# Editing a nanobody against a DUF2924 protein

The target, a DUF2924 domain-containing protein from Xanthomonadaceae: MRRLKPGTRLLRAWQGKTYTVTVADPGFVYEGKTYGSLSVIAREITGTPWSGPVFFGLKKVASAKAAT

The starting binder, a 125-residue nanobody: DVQLVESGGGLVQPGGSLRLSCAASGRSISTYVMGWFRQAPGKEREFVVAINPGGIILDAVSLEGRFTISRDNAKNTVYLQINSLRPEDTAVYYCASVESSTLGGVEDPDDYDYWGQGTLVTVSS

Predicted complex (target, then binder):
């Protein structure tokens, strides 16, 4: 996954509301709190497990799963 | 090939608003990331905003949300709404495109394959 530069901001609409994440150095700022992971933010928004990079358009929908 | 033509630039007062258009031809933009950049005299091209096919947007925090991108796939056109204009917004504004579904790296002008000629926005001081 290519890193976004600090000082950029992601906007994603979900179920009629727009969510905003600011890329910081380090981490991501969402609703005034700093997160180390976009996936945690996506889970807080949707209430379900999501790939944060997929949810915010940084990675294609299809992702590889680890074999176990 | 995609051809991009910007329009809507002009002279505007500080605090005013302006809507730029980027008309695309050659291919549908529905599968493209579309972006706006600007270049002030003597400066490097600066990222403003981009939108992917899914409608997810990346913008620059320093621009304070004054720049809003939208796309109309039926008209094959992208728009840039600029509000609360300031003299430092004076620049040539460029529309750019790349066939991609992701926003990683789209703040880099080298990520884009097609560019318009630019449209000049002048904000009076």
């Amino acid at each position: 996954m290519r890193r976004l530069k600090p000082g950029t901001r992601l906007l994603r609409a979900w179920q009629g509301k727009t969510y905003t994440v600011t890329v910081a150095d380090p981490g991501f700022v969402y609703e005034g709190k700093t997160y180390g992971s976009l996936s945690v933010i996506a889970r807080e928004i949707t209430g379900t497990p999501w790939s944060g990079p997929v949810f915010f358009g940084l990675k294609k929908v299809a992702s590889a799963k680890a074999a176990t | 090939d995609v051809q991009l033509v910007e329009s809507g630039g002009g002279l505007v007062q500080p605090g005013g608003s302006l809507r730029l258009s980027c008309a695309a031809s050659g291919r549908s933009i529905s599968t493209y990331v579309m972006g706006w950049f600007r270049q002030a005299p003597g400066k490097e091209r600066e990222f403003v905003v981009a939108i992917n096919p899914g409608g997810i947007i990346l913008d620059a925090v320093s621009l304070e949300g004054r720049f809003t991108i939208s796309r109309d796939n039926a008209k094959n056109t992208v728009y840039l709404q600029i509000n609360s204009l300031r003299p430092e917004d004076t620049a040539v504004y460029y529309c750019a495109s790349v066939e991609s579904s992701t926003l990683g790296g789209v703040e880099d002008p080298d990520d884009y394959d097609y560019w318009g000629q630019g449209t000049l926005v002048t904000v009076s001081s």

The site joins the target's N-terminal loop, the strand from Gly7 to Arg12, and the stretch from Phe55 to Lys60. The binder's CDR2 and framework Val61 run along the strand, pairing backbone to backbone. Its CDR3 meets the loops, which are rich in arginine and lysine. Numbering is sequential along each chain, with no antibody scheme, and both chains have a Leu58.

Every structure and binding outcome here comes from a prediction model, and none is measured. Each mutant is made from the best design so far, called the baseline, and compared with it.

## Mutant 1

Which way, if any, does Ile56Leu + Ser101Asn + Gly105Asn move predicted binding? Sharply downward.

In the baseline, Ile56 of CDR2 rests against target Arg12 and Phe56. In CDR3, Ser101 only grazes target Gly57 and Lys60, and Gly105 grazes target Arg2. The mutant has no reliable placement on the target. Leucine branches differently from isoleucine, and asparagine adds bulk to the loop, but the effects cannot be separated.

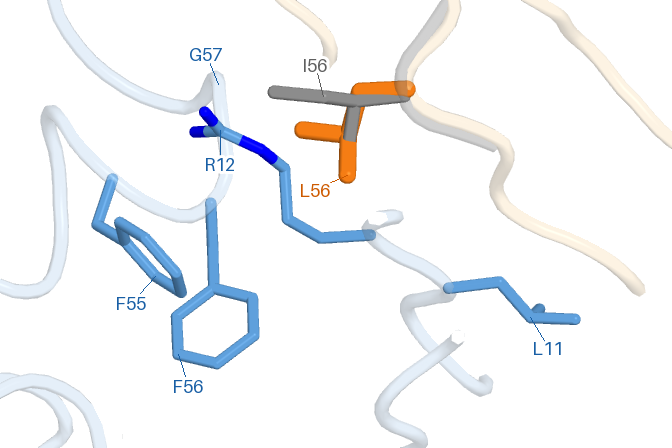
Ile56Leu is laid onto the baseline's pose near target Arg12 and Phe56, with the old side chain gray, the new one orange and target residues blue. Each close-up shows one of several predicted models, with close polar atoms joined by dashes; only those that persist from model to model count as bonds in the text.

## Mutant 2

Is Ile57Leu + Thr102Gly + Gly104Tyr predicted to bind less or more avidly than the baseline? Less avidly.

Binder Leu57 keeps isoleucine's packing and backbone hydrogen bond with target Leu11. Thr102 lies against target Leu58, Lys59 and Lys60, which glycine only brushes. Tyr104 trades glycine's backbone bond to target Arg2 for contact with target Arg3, Leu4, Leu58 and Lys59. Both it and binder Leu103 gain backbone bonds to target Leu58. The added contacts bring no net benefit, and no single edit can be blamed.

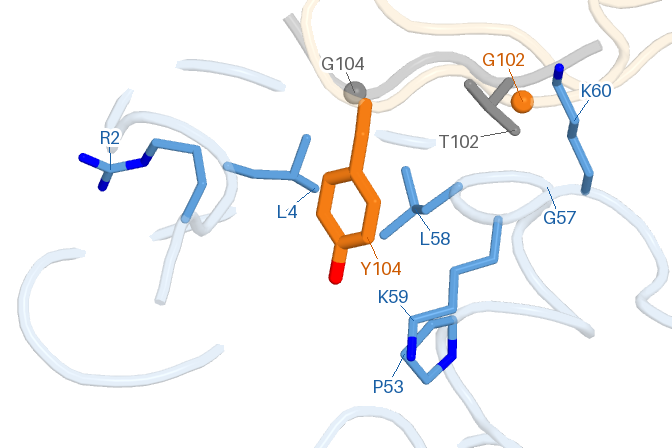
Gly104Tyr and Thr102Gly are shown with target Arg2, Leu4, Leu58, Lys59 and Lys60.

## Mutant 3

Does Gly55Met give better predicted affinity than the baseline has? No, far poorer affinity.

Gly55 of CDR2 makes only glancing contact with target Leu11, yet with methionine the model finds no convincing complex. So faint a contact does not explain the loss. Glycine may permit a backbone shape that positions the neighbouring CDR2 residues along the strand.

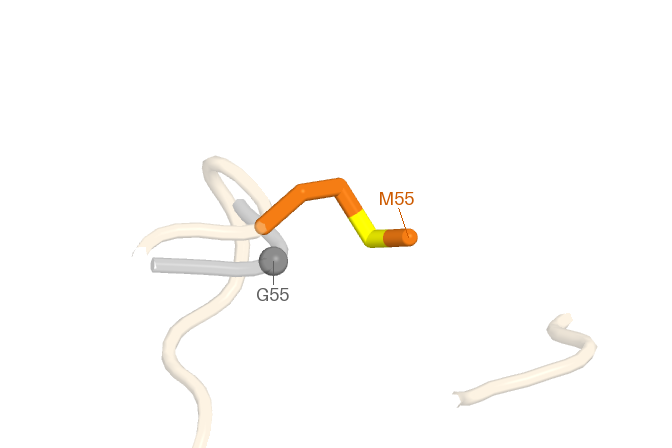
Gly55Met is shown with no target residue close enough to be drawn.

## Mutant 4

Is Asp59Phe expected to bind more tightly than the baseline? No, less tightly.

Asp59 of CDR2 holds target Arg9 through packing, a backbone hydrogen bond and a salt bridge. Phenylalanine keeps the first two and reaches target Leu11, but has no charge for the bridge. Binder Val61 also loses its backbone bond to target Gly7, and Glu107 its packing on target Lys5. Extra hydrophobic contact seems a poor exchange for the charge pair.

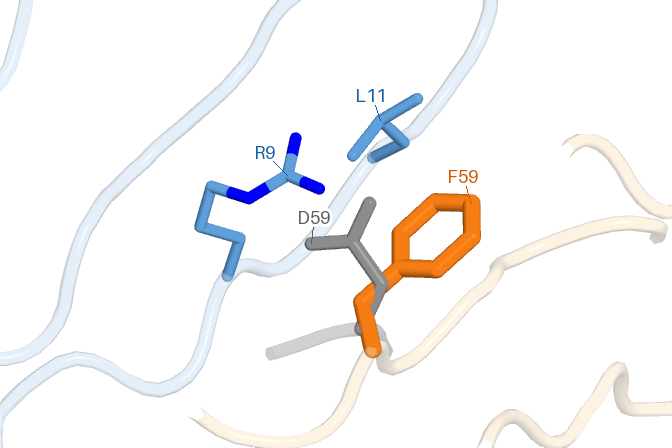
Asp59Phe is shown with target Arg9 and Leu11.

## Mutant 5

In what direction, if any, does Ser101Tyr + Glu107Arg + Asp111Gly shift computed binding? Steeply downward.

In the baseline's CDR3, Glu107 lies against target Lys5 and hydrogen-bonds to its backbone, while Asp111 forms a salt bridge with target Arg2. No dependable pose emerges for the mutant. Removing both acids and adding arginine plausibly sits badly with this positive patch. A bulky ring replacing Ser101, near target Gly57 and Lys60, could also contribute.

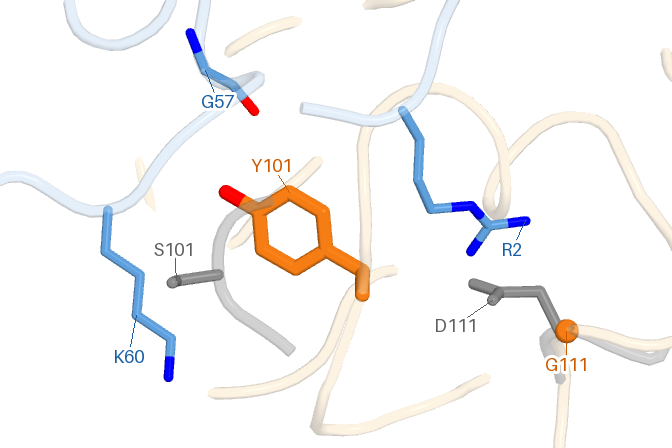
Ser101Tyr and Asp111Gly are laid onto the baseline's pose with target Arg2, Gly57 and Lys60.

## Mutant 6

Does the model have Gly104Leu binding less or more avidly than the baseline? More avidly.

Gly104 of CDR3 offers only a backbone hydrogen bond to target Arg2. Leucine gives that up and settles against target Arg3, Leu4 and Leu58. Nearby, binder Thr102 swaps its packing on target Leu58 and Lys59 for a hydrogen bond to the backbone of that leucine. The gain probably comes from covering the target's two leucines with a hydrophobic side chain. This mutant becomes the baseline.

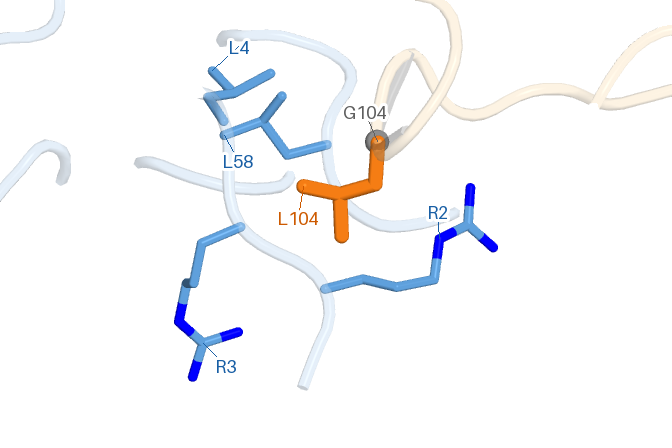
Gly104Leu is shown with target Arg2, Arg3, Leu4 and Leu58.

## Mutant 7

Does Asp111Glu improve on the baseline's predicted affinity? No, affinity is about equal.

Glutamate preserves aspartate's salt bridge with target Arg2 and, being one carbon longer, also leans against that residue. Either acid appears able to reach the flexible arginine, and the extra contact brings no evident benefit. The baseline keeps Asp111.

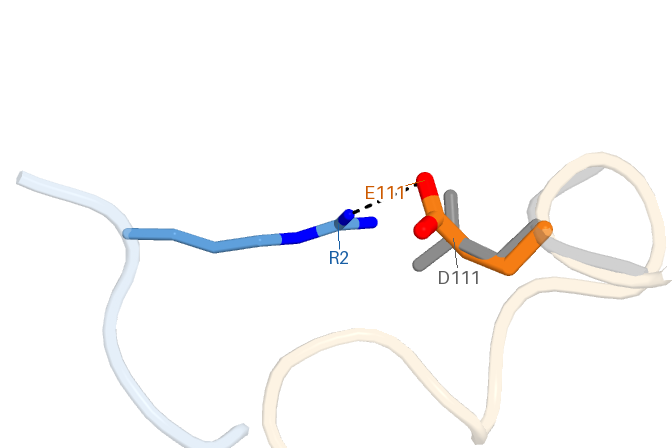
Asp111Glu is shown with target Arg2.

## Mutant 8

Is Glu107Trp predicted to bind more tightly than the baseline? No, about as tightly.

Tryptophan loses glutamate's hydrogen bond to the backbone of target Lys5, but spreads across target Arg3, Leu4 and Lys5. Meanwhile, binder Leu58 loses touch with target Leu4. The broader surface may roughly repay what is given up. The baseline keeps Glu107.

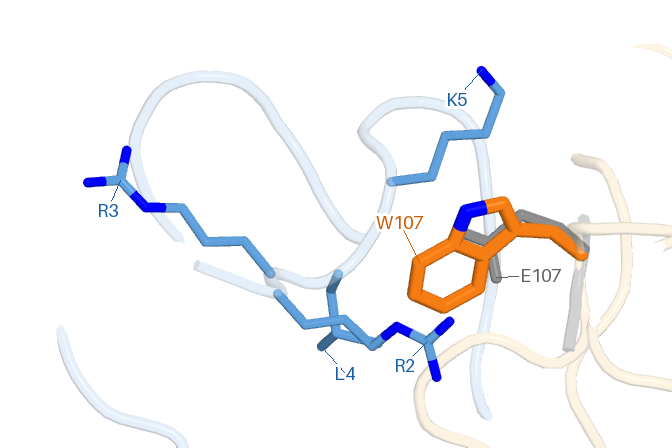
Glu107Trp is shown with target Arg2, Arg3, Leu4 and Lys5.

## Mutant 9

Which way, if any, does Ile56Asn + Asp59Asn + Leu103Pro take modelled binding? Far downward.

The mutant cannot be placed with confidence, and each edit offers a possible reason. Asn56 brings a polar group to where isoleucine meets target Arg12 and Phe56. Asn59 lacks the charge that pairs with target Arg9. Proline constrains the loop and has no amide hydrogen, which could disturb the backbone bond from binder position 103 to target Gly57. Their shares are unknown.

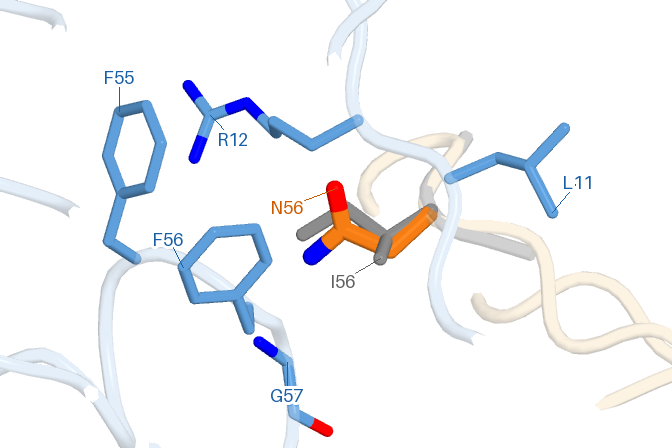
Ile56Asn is laid onto the baseline's pose with target Leu11, Arg12, Phe55 and Phe56.

## Mutant 10

Is Leu104Tyr expected to bind less or more avidly than the baseline? Less avidly.

Tyrosine retains leucine's contacts with target Arg3, Leu4 and Leu58, and adds packing and a backbone hydrogen bond with target Arg2. The contacts alone therefore do not explain the drop. A rigid ring with a polar tip may fit this spot less well than an aliphatic chain. Leu104 stays.

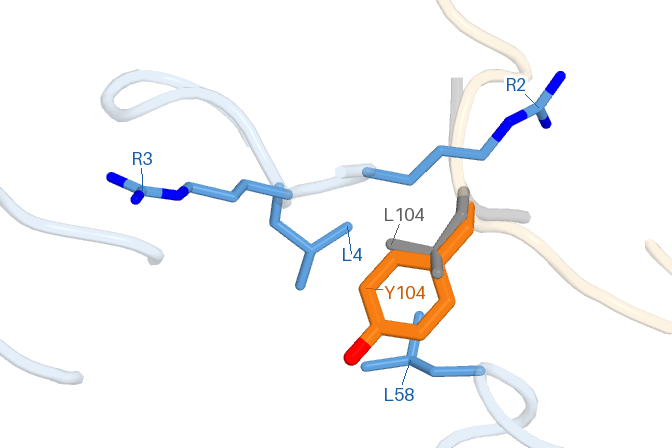
Leu104Tyr is shown with target Arg2, Arg3, Leu4 and Leu58.

## Mutant 11

Does Leu58Glu give the binder better computed affinity than the baseline has? No, much poorer affinity.

The binder's Leu58, in CDR2, nestles against target Leu4, Thr8 and Leu10. With glutamate, the model settles on no trustworthy arrangement. Although the wider site is positively charged, this patch is largely hydrophobic, and a carboxylate would probably shed water here without finding a charged partner.

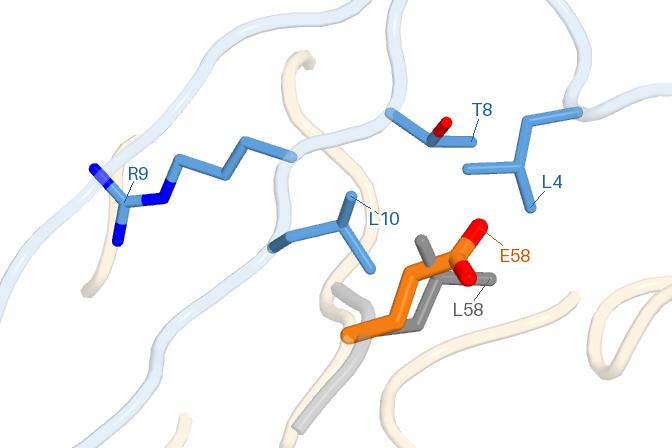
Binder Leu58Glu is laid onto the baseline's pose with target Leu4, Thr8, Arg9 and Leu10.

## Mutant 12

Is Glu99Arg + Leu104Met + Asp110Ser predicted to bind more tightly than the baseline? Yes, more tightly.

Positions 99 and 110 of CDR3 make no lasting target contact before or after. Met104 keeps leucine's contacts with target Arg3, Leu4 and Leu58, adding packing and a backbone bond with target Arg2. Binder Thr102 drops its hydrogen bond and rests against target Leu58, Lys59 and Lys60.

Flexible methionine may mould itself to the site, but the other edits could act through loop shape, so none earns the credit alone. All three enter the baseline.

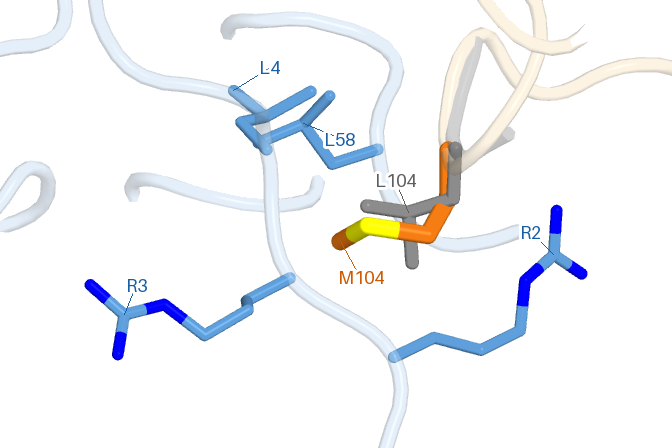
Leu104Met is shown with target Arg2, Arg3, Leu4 and Leu58.

## Mutant 13

In what direction, if any, does Glu107Trp move predicted binding from this baseline? Upward.

Glutamate's hydrogen bond to the backbone of target Lys5 gives way to tryptophan lying against target Leu4 and Lys5. Binder Leu58 loses contact with target Leu4, and Met104 with target Arg3. The broad ring suits a leucine and the hydrocarbon stem of a lysine, yet the same edit is neutral in mutant 8. Its value seems to depend on the surrounding CDR3, in a way the contacts leave unclear. Trp107 joins the baseline.

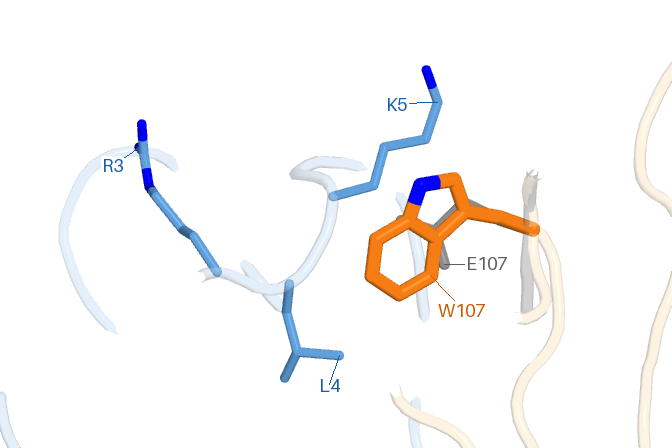
Glu107Trp is shown with target Arg3, Leu4 and Lys5.

## Mutant 14

Does the model have Leu58Asp binding less or more avidly than the baseline? Far less avidly.

Binder Leu58 now touches target Thr8 and Leu10, and replacing it with aspartate leaves no credible pose. Aspartate branches much as leucine does, but carries a charge. Together with the glutamate result, this suggests that the patch rejects an acid of either length.

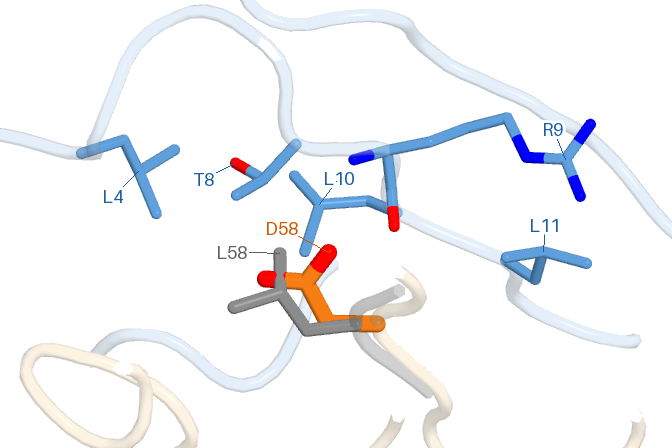
Binder Leu58Asp is laid onto the baseline's pose with target Leu4, Thr8, Arg9, Leu10 and Leu11.

## Mutant 15

Does Leu58Ile give the binder better predicted affinity than the baseline has? No, about the same affinity.

Isoleucine meets target Thr8 and Leu10 just as leucine does. Set beside the two acids, it suggests that hydrophobic character matters more here than the exact branching. The baseline keeps its leucine.

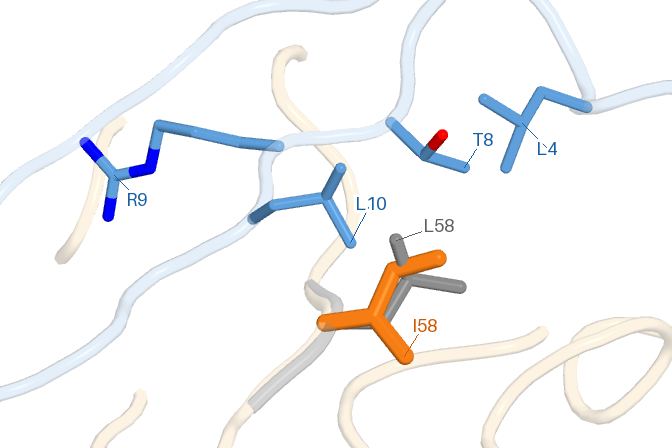
Binder Leu58Ile is shown with target Leu4, Thr8, Arg9 and Leu10.

## Mutant 16

Is Met104Tyr computed to bind more tightly than the baseline? No, less tightly.

In this baseline, Met104 sits against target Met1, Leu4 and Leu58. Tyrosine keeps both leucines, but exchanges target Met1 for Arg2 and Arg3. As in mutant 10, it touches more of the target and fares worse, which suggests that a pliable, nonpolar chain fits better than the ring. Met104 stays.

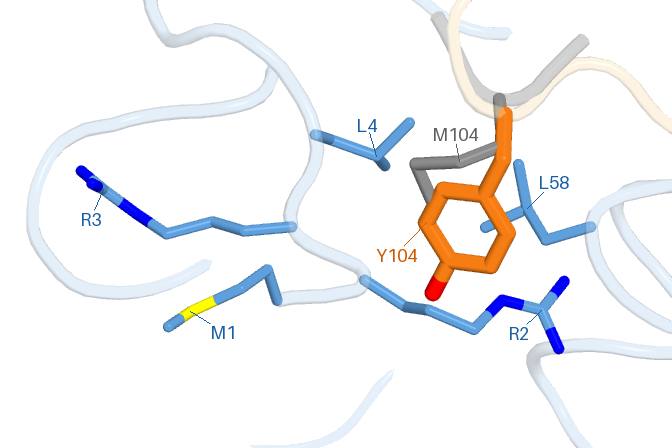
Met104Tyr is shown with target Met1, Arg2, Arg3, Leu4 and Leu58.

## Mutant 17

Which way, if any, does Asp59Lys move expected binding? Downward.

Lysine preserves the backbone hydrogen bond with target Arg9, but loses aspartate's salt bridge and packing there, touching target Leu11 instead. As with phenylalanine, backbone pairing and a contact with that leucine do not seem to replace the negative charge. Asp59 stays.

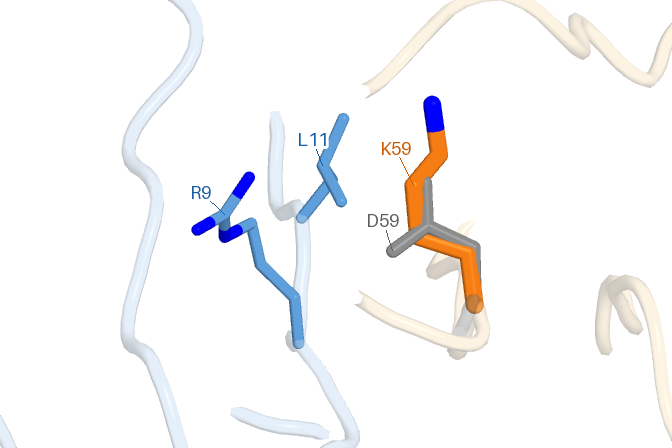
Asp59Lys is shown with target Arg9 and Leu11.

## Mutant 18

Is Asp59Arg predicted to bind less or more avidly than the baseline? Much less avidly.

Arginine also keeps the backbone bond to target Arg9 and touches target Leu11. In place of the salt bridge, however, it sets a positive charge close to that of Arg9. Repulsion on top of the lost attraction may explain the larger drop than with lysine, which shows no such close approach. The baseline is unchanged.

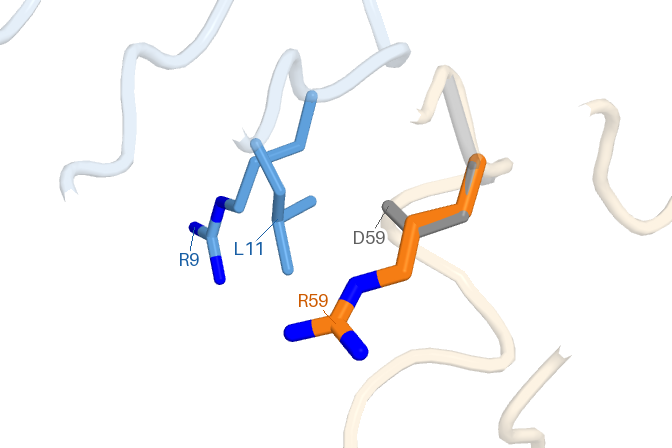
Asp59Arg is shown with target Arg9 and Leu11.

## The resulting design

The best design overall is mutant 13: DVQLVESGGGLVQPGGSLRLSCAASGRSISTYVMGWFRQAPGKEREFVVAINPGGIILDAVSLEGRFTISRDNAKNTVYLQINSLRPEDTAVYYCASVRSSTLMGVWDPSDYDYWGQGTLVTVSS

It differs from the start by Glu99Arg + Gly104Met + Glu107Trp + Asp110Ser, all in CDR3. It is predicted to bind far better than the starting nanobody, and its interface is modelled with confidence.

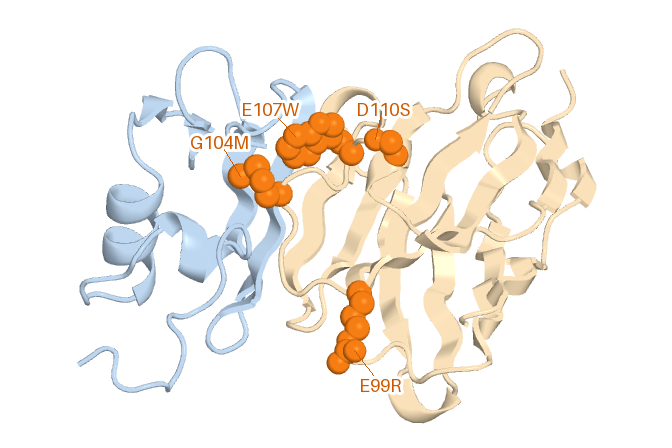
The final complex is shown with the target pale blue, the binder pale orange and the side chains that differ from the start as orange spheres.

## What this target wants from a binder

Along the target's strand, the predictions favor backbone pairing from binder Ile57, Asp59 and Val61 to target Leu11, Arg9 and Gly7, respectively. They favor aspartate at binder position 59, facing target Arg9, and leucine or isoleucine at 58, against target Thr8 and Leu10. Gly55 is best left alone. Ile56 covers target Arg12 and Phe56, though it is never tested singly.

At the target's loops, they favor leucine or methionine at binder position 104, against target Leu4 and Leu58. Tryptophan at 107, over target Leu4 and Lys5, helps in the later CDR3 context. Binder Thr102 and Leu103 hold the stretch from target Gly57 to Lys60. Either acid serves at binder position 111 where tested, although its salt bridge is not among the final contacts.

The predictions argue against methionine at binder position 55, acids at 58, phenylalanine or a positive charge at 59, and tyrosine at 104. On this positively charged site, they reward matching each side chain to its immediate neighbours: an acid opposite the strand's Arg9, and nonpolar surface over the leucines.